# Nanobody design against bacterial ribosomal protein bS16

Target, bacterial small ribosomal subunit protein bS16: MLRIRLQRFGTKNEPTYRLVVAEQHIRRDGRFVEVLGHYNPSARGKATPLVINVERVDHWIKLGAQPSDTAKSLVKRARATIKA

Starting nanobody (numbered sequentially, like the target): QVQLVESGGGLVQPGGSLRLSCAASGFTVSNYWMAWFRQAPGKEREGVSWLYSPGGDTTYVDSVKDRFTISRHNANNTVYLQMNMLKPEDTAIYYCAAYLPISKLVIYVLRTYWGQGTQVTVSS

In silico complex, binder last:
């Protein structure tokens, strides 16, 4: 089963996350099929907290990937940005 | 006019090496996420490796980890994929991809731009 979820890639107490497509039930944490975005909850000033490829997210959802609740929230924020 | 031109593909024996190049124009490769994908006959195009900007971090799918290396050379605006210890299952068309923003407000929404691809064939 494919999932769209966040993976932590930050080090030294500065967590950053990548939004990925990954196999859920057989694979260890850190394994993935594709990287879909980057999320920096500590972004300040002009730095963007979220970079996301909605086109690729939609591709994987169409193929049956299931996004986590956090991933759904981030995708919803991104979709709202482009609908304006 | 974003353009990505791959080169360096070819026929190679198992265990051999190839280096793919992706010459970019219309944008600066060091400013944006770059990637390599591949597509074997009858299969979905799948990700191989990503190079993130501006930090330069790299990520690989497990099947190529420790065998493939993505890099960039900013002076010639080119991204590379060094492929070592090649196996028959690496046979595919390899595509360079660039992730460029279509929205740069608070949230950056990206679009994928693809090259035409270069064939890599690993066979005895």
């Amino acid at each position: 089963m494919l999932r769209i979820r966040l993976q932590r890639f930050g080090t030294k107490n500065e967590p950053t996350y990548r939004l990925v497509v990954a196999e859920q039930h057989i694979r260890r944490d850190g394994r993935f099929v594709e990287v879909l975005g980057h999320y920096n909850p500590s972004a300040r000033g002009k730095a963007t907290p979220l970079v996301i490829n909605v086109e690729r997210v939609d591709h994987w959802i169409k193929l049956g990937a299931q996004p986590s609740d956090t991933a759904k929230s981030l995708v919803k924020r991104a979709r709202a940005t482009i609908k304006a | 006019q974003v353009q990505l031109v791959e080169s360096g593909g070819g026929l190679v024996q198992p265990g051999g090496s190839l280096r793919l190049s992706c010459a970019a124009s219309g944008f600066t490769v060091s400013n944006y996420w770059m990637a390599w994908f591949r597509q074997a006959p009858g299969k979905e195009r799948e990700g191989v490796s990503w190079l993130y900007s501006p930090g330069g971090d790299t990520t690989y799918v497990d099947s190529v980890k420790d065998r493939f290396t993505i890099s960039r050379h900013n002076a010639n605006n080119t991204v590379y994929l060094q492929m070592n210890m090649l196996k028959p299952e690496d046979t595919a068309i390899y595509y360079c991809a660039a992730y460029l923003p279509i929205s740069k407000l608070v949230i950056y929404v990206l679009r994928t731009y693809w090259g035409q691809g270069t064939q890599v064939t690993v066979s005895s």

The structures and effects described here are computed by a prediction model, and real binding may differ.

Variant 1. W33G makes the nanobody far less likely to bind, by the model, than the starting design, which remains the baseline. In CDR1, W33 lies against the target's G37, H38 and V51. With glycine there, no reliable complex is predicted. The broad indole ring probably covers a patch that a residue without a side chain leaves bare.

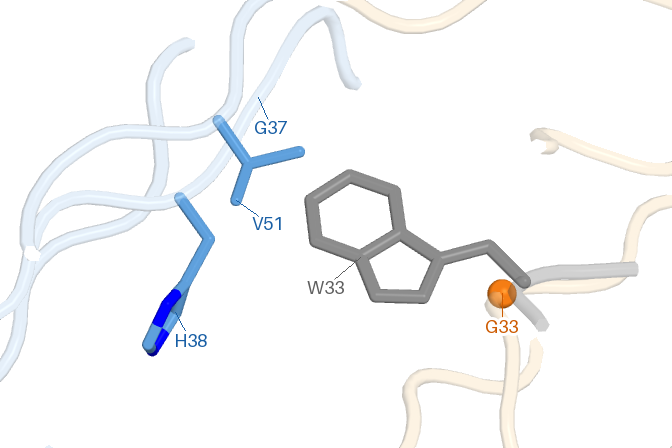
W33G beside target G37, H38 and V51, with the old side chain in gray, the new one in orange and target residues in blue. The close-ups each come from a single predicted structure, whose polar contacts are dashed; the text goes by what most predictions agree on, which may be fewer bonds.

Variant 2. With Y52T+Y99F, the model rates binding as more likely, and this variant becomes the baseline. In CDR2, threonine gives up the contacts that Y52 makes with target R18 and V35. In CDR3, Y99 grazes target V35 and N53, while phenylalanine grazes only N53. The binder's T112 also gains a backbone hydrogen bond to target E55. That bond may help, but neither change can be credited alone.

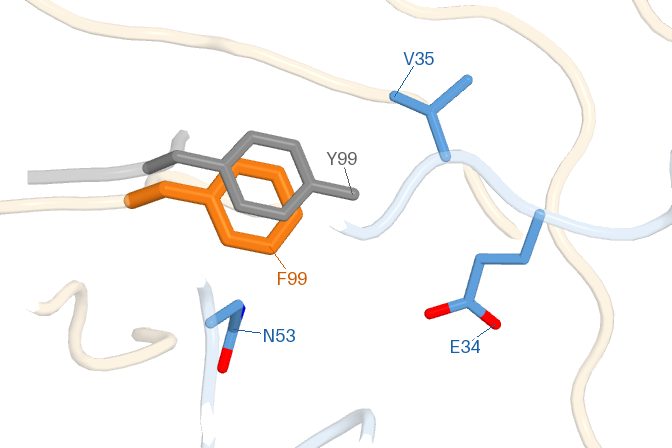
Y99F with target E34, V35 and N53.

Variant 3. T59R+Y108F is less likely to bind, by the model, and is dropped. In CDR2, T59 rests on target F32. Arginine keeps that contact but also presses against target R18, bringing two positive charges together. In CDR3, F108 retains the tyrosine's packing on target T48 and V51 and its backbone hydrogen bonds with L50 and I52. Repulsion is a plausible cause, though the two changes are not separated.

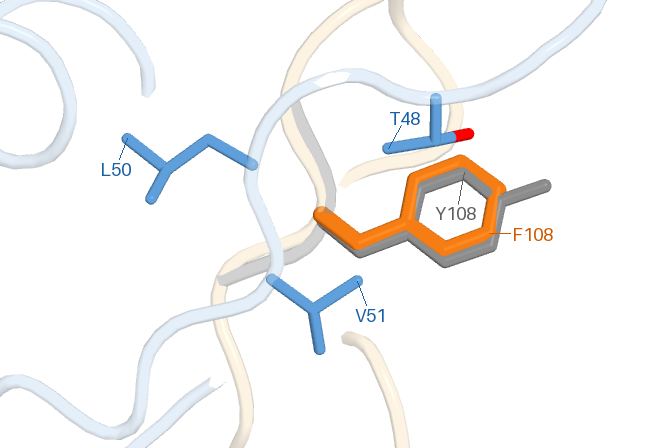
Y108F with target T48, L50 and V51.

Variant 4. L110G lowers the predicted chance of binding, so the baseline stands. This CDR3 leucine covers target V51, I52 and N53 and forms a backbone hydrogen bond with I52. Glycine only brushes I52. The binder's F99 picks up contacts with V51 and I52, but its V106 loses a backbone bond to target T48. Leucine may both fill space and steady the backbone pairing.

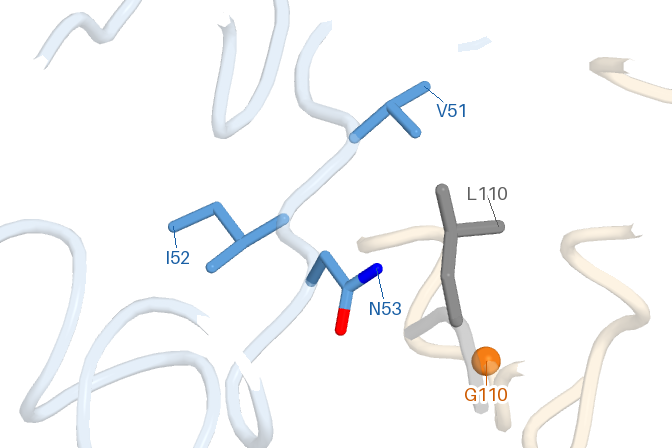
L110G with target V51, I52 and N53.

Variant 5. The model finds T59Y+L110Q less likely to bind, and neither change is kept. Y59 trades target F32 for R18 and V35. Q110 preserves the backbone bond with target I52 but packs against V51 alone. The binder's Y108 gains target T81, while three other links disappear: binder E44 to target L63, V106 to T48, and I107 to L50. Polar glutamine may fit the leucine's site poorly, but the tyrosine could also be responsible.

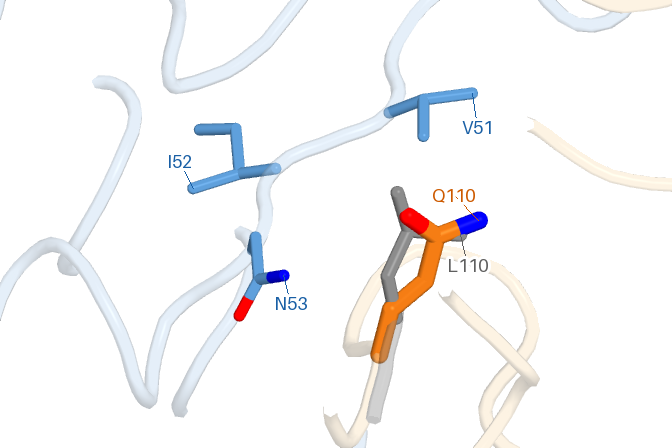
L110Q with target V51, I52 and N53.

Variant 6. F99T leaves the binder much less likely to bind, by the model, and is discarded. F99 has only a glancing contact with target N53, yet threonine yields no dependable pose. So small a contact does not explain the loss. The ring may instead support the shape of CDR3.

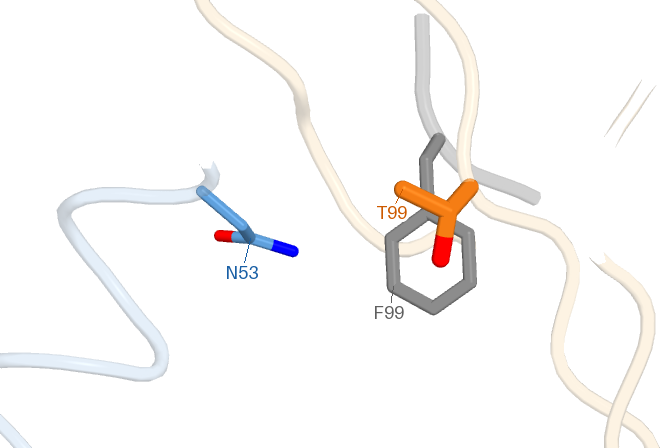
F99T with target N53.

Variant 7. For L110R+T112S, predicted binding is far less likely, and the baseline is unchanged. The pair replaces the leucine on target V51, I52 and N53 and the CDR3 threonine that hydrogen bonds to target N53 and E55. The model cannot place the resulting binder with confidence. Arginine puts a charge on a partly nonpolar patch, and serine keeps the hydroxyl but lacks the methyl group. Either could matter.

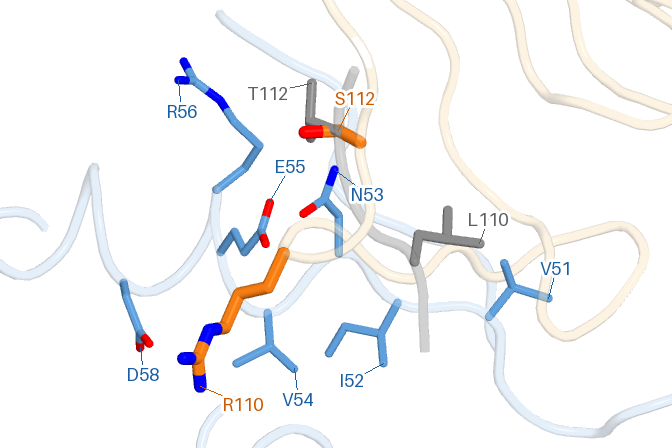
L110R+T112S laid onto the baseline pose, near target V51, I52, N53 and E55.

Variant 8. F99N is less likely to bind, by the model, so phenylalanine stays. Asparagine turns the light touch on target N53 into a hydrogen bond, but the design still falls behind. As with threonine, losing the aromatic ring seems costly, and one new polar contact does not make up for it.

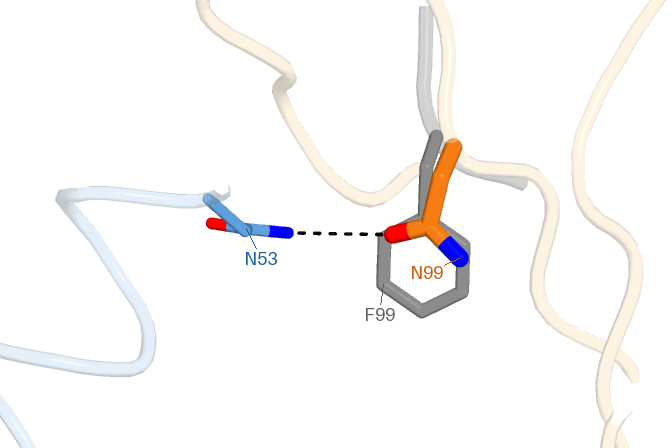
F99N with target N53.

Variant 9. N31D+S103G sharply reduces the modelled likelihood of binding and is set aside. The binder's N31, in CDR1, has no lasting contact with the target, and S103, in CDR3, only skims target T81. Even so, no convincing complex emerges. The contacts offer little explanation, although an added charge or a more flexible CDR3 could be involved.

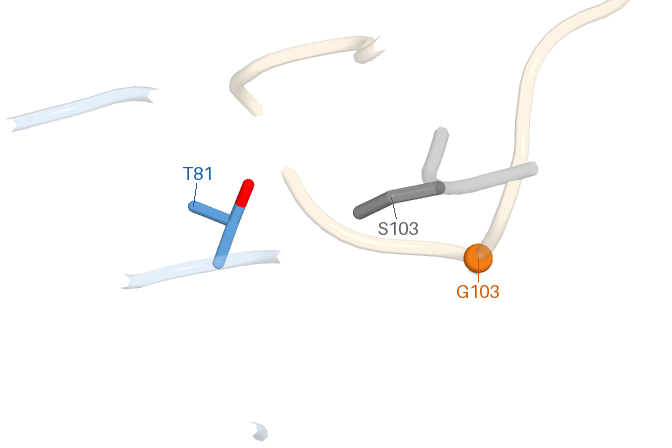
S103G with target T81.

Variant 10. T112Y is far less likely to bind in the prediction and is not adopted. Threonine hydrogen bonds to target N53 and makes a backbone bond to E55, whereas the tyrosine variant has no trustworthy pose. Tyrosine also has a hydroxyl, but at the end of a large ring, probably too far out to serve the same partner.

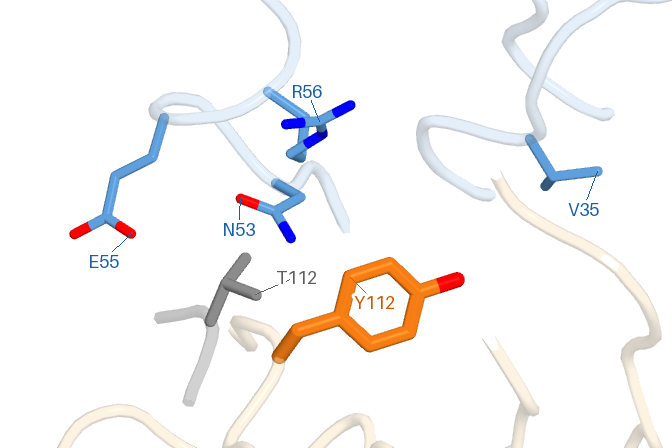
T112Y with target N53, E55 and R56.

Variant 11. With W50K, the model considers binding much less likely, and tryptophan is retained. In CDR2, W50 spans target F32, E34 and V35. Lysine might in principle pair with E34, but no reliable pose is found. This stretch appears to need a wide, flat surface that a thin, charged chain cannot supply.

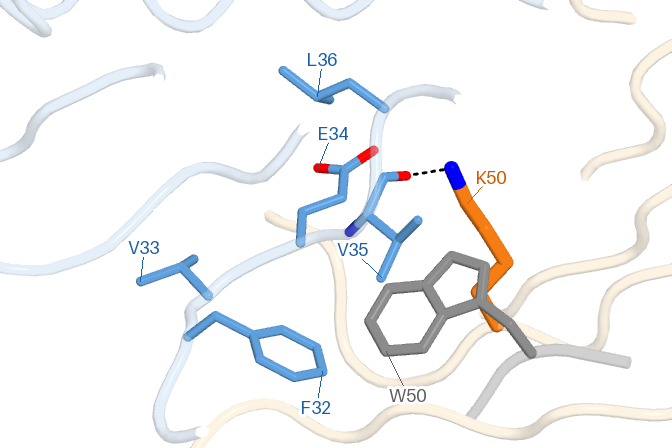
W50K with target F32, E34 and V35.

Variant 12. T112V also makes binding far less likely, by the model, and the baseline holds. Valine has nearly the shape of threonine, with a methyl in place of the hydroxyl, yet the predicted pose becomes unreliable. Together with T112Y, this suggests a need for a hydroxyl on a short side chain, within reach of target N53.

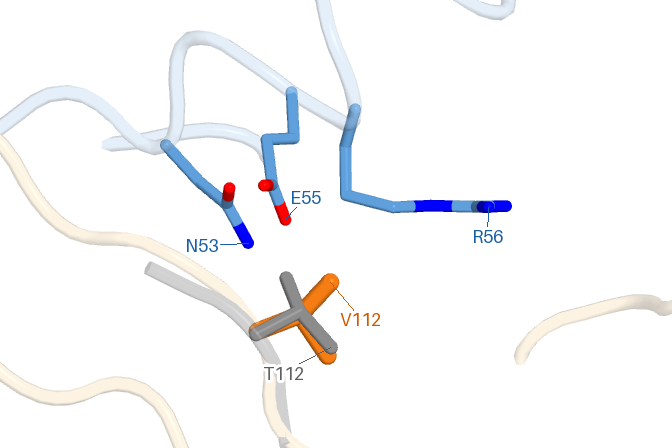
T112V with target N53, E55 and R56.

Variant 13. Y108R is more likely to bind, by the model, and joins Y52T+Y99F in the new baseline. Like tyrosine, arginine lies against target T48 and V51 and keeps the backbone bonds with L50 and I52. Its long aliphatic stem can presumably do the ring's packing. Elsewhere, binder L105 gains target T81 and binder E44 loses target L63. These small shifts do not clearly account for the gain.

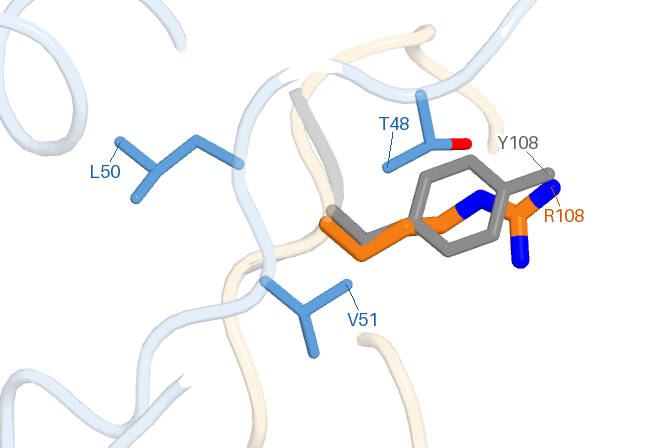
Y108R with target T48, L50 and V51.

Variant 14. F99L+T112D brings a steep drop in the predicted chance of binding and is not carried forward. The changes remove the ring beside target N53 and the threonine bonded to N53 and E55, and the model settles on no clear pose. Aspartate near E55 could be repelled, but both positions are sensitive to single changes, so the blame cannot be assigned.

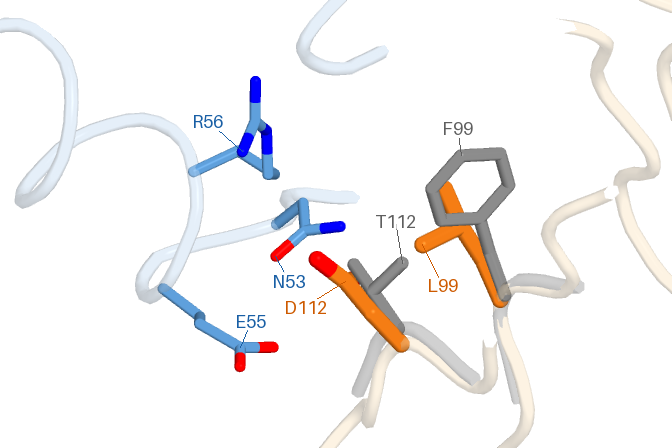
F99L+T112D laid onto the baseline pose, near target N53, E55 and R56.

Variant 15. By the model, T59Y+R108F is less likely to bind, and the baseline stays. Here T59 hydrogen bonds to target R18 and touches F32. Tyrosine instead packs against target R18, V35 and H38 and hydrogen bonds to H38. F108 makes the same contacts as arginine. The wider reach at position 59 brings no net benefit, though giving up R108 may hide its effect.

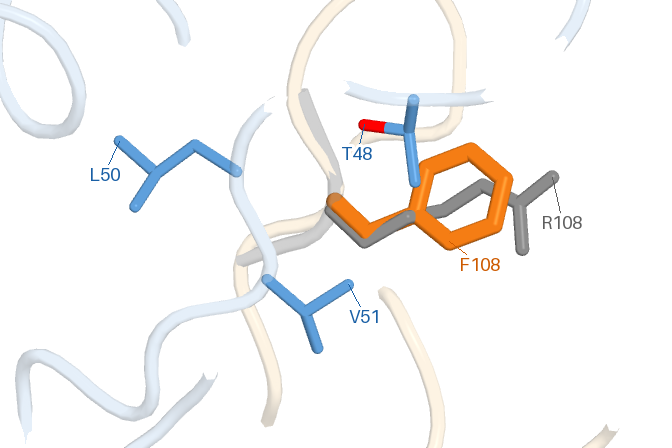
R108F with target T48, L50 and V51.

Variant 16. T52F raises the modelled likelihood of binding and enters the baseline. The binder's T52 has no consistent target contact, while phenylalanine reaches target R18 and V35, as the original tyrosine does. A ring can lie against both an arginine side chain and a nonpolar valine, so the restored packing probably explains the gain.

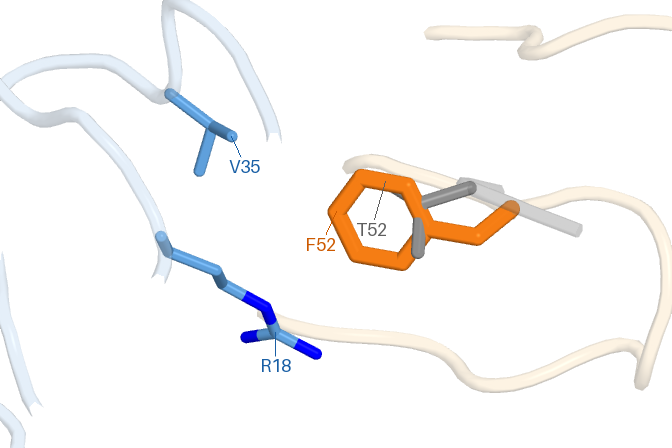
T52F with target R18 and V35.

Variant 17. L105F is about as likely to bind as the baseline, by the model, and leucine stays. This CDR3 leucine leans on target T81, whereas phenylalanine holds no stable contact. That particular contact therefore seems to contribute little.

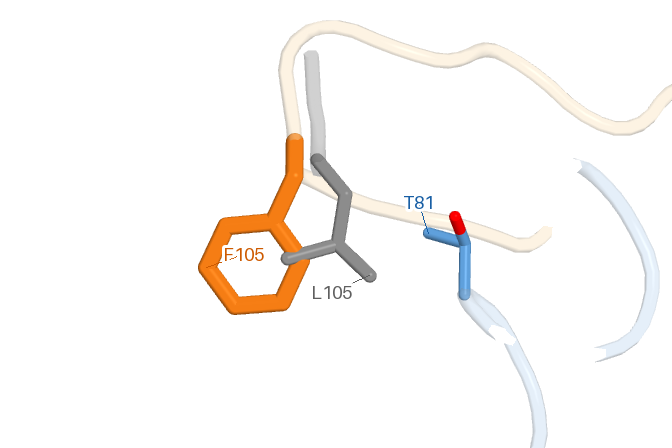
L105F with target T81.

Variant 18. The model makes I107W far less likely to bind, and it is dropped. In CDR3, I107 nestles among target L50, R77, A78 and T81. Tryptophan sits against target T48 and P49 instead. Its neighbors rearrange: binder V106 moves from target P49 to T81 and I82, R108 moves from T48 to L50, and L105 loses T81. The ring appears too large for the isoleucine's site and displaces the loop.

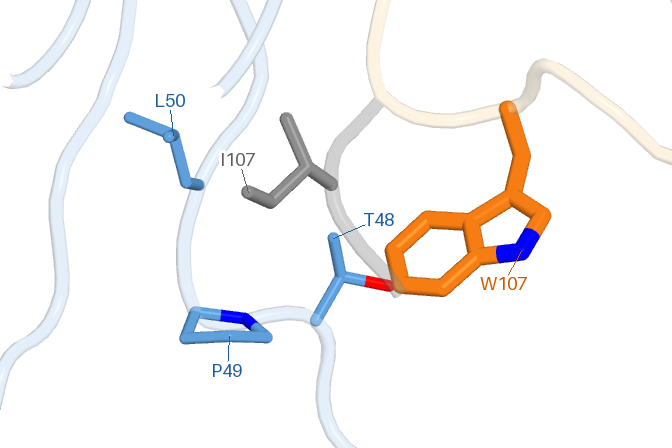
I107W with the baseline binder laid onto the new pose, beside target T48, P49 and L50.

Variant 19. I107A is much less likely to bind in the model, so isoleucine remains. Alanine still touches target L50 and R77 and makes a backbone hydrogen bond to T81, but it loses the packing on A78 and T81. The binder's W33 also loses target V51. Alanine probably underfills the space that tryptophan overfills.

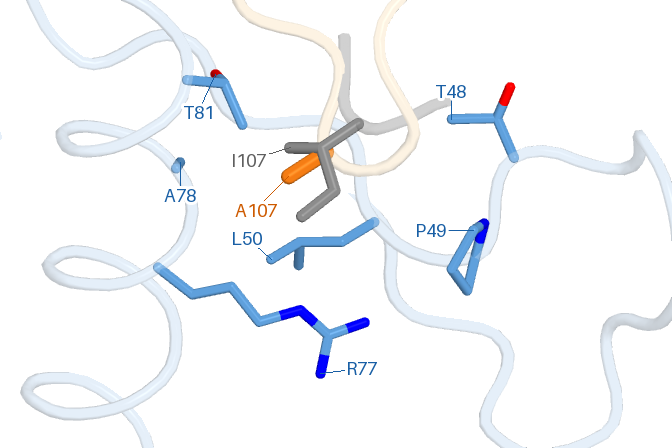
I107A with target L50, R77, A78 and T81.

The best design overall is variant 16, which differs from the start by Y52F+Y99F+Y108R. Its modelled interface is confident, and it is predicted to be far more likely to bind than the starting nanobody.

Final sequence: QVQLVESGGGLVQPGGSLRLSCAASGFTVSNYWMAWFRQAPGKEREGVSWLFSPGGDTTYVDSVKDRFTISRHNANNTVYLQMNMLKPEDTAIYYCAAFLPISKLVIRVLRTYWGQGTQVTVSS

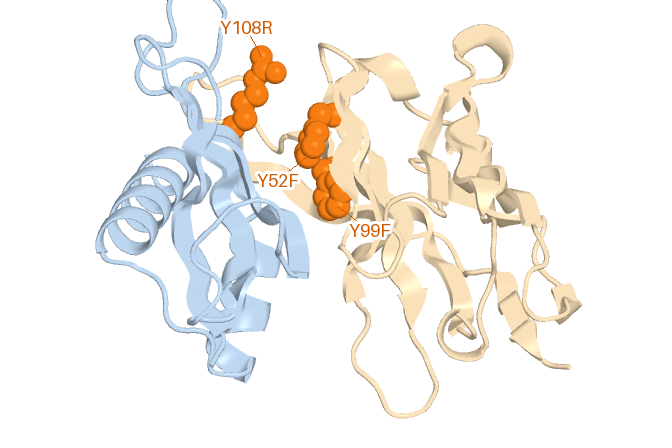
The whole final complex, with the target in pale blue, the binder in pale orange and the side chains that differ from the start as orange spheres.

On this target, the predictions favor a CDR3 that pairs backbone to backbone with the strand at L50 to I52, through binder positions 108 and 110. Arginine is preferred to tyrosine at 108, and leucine does best among the residues tried at 110. The binder's I107 supplies a medium-sized nonpolar side chain between that strand and the helix at target R77 to T81, with V109 alongside on target V54, A78 and I82. At 112, the model favors threonine, a short hydrogen bonding partner for target N53.

Aromatic side chains are favored across the neighboring surface: binder W33 on target G37, H38 and V51, binder W50 on F32, E34 and V35, and binder F52 on R18 and V35. The binder's F99 is also worth keeping despite its slight contact. Threonine is the safest choice seen at binder position 59, and framework D62 forms a salt bridge with target R31, although no variant tests it.

The predictions argue against replacing either interface tryptophan with a small or charged residue, putting a much larger or smaller residue at 107, using glycine at 110 or a small polar residue at 99, and removing or displacing the hydroxyl at 112. A positive charge beside target R18 is also suspect, though it appears only in a paired change.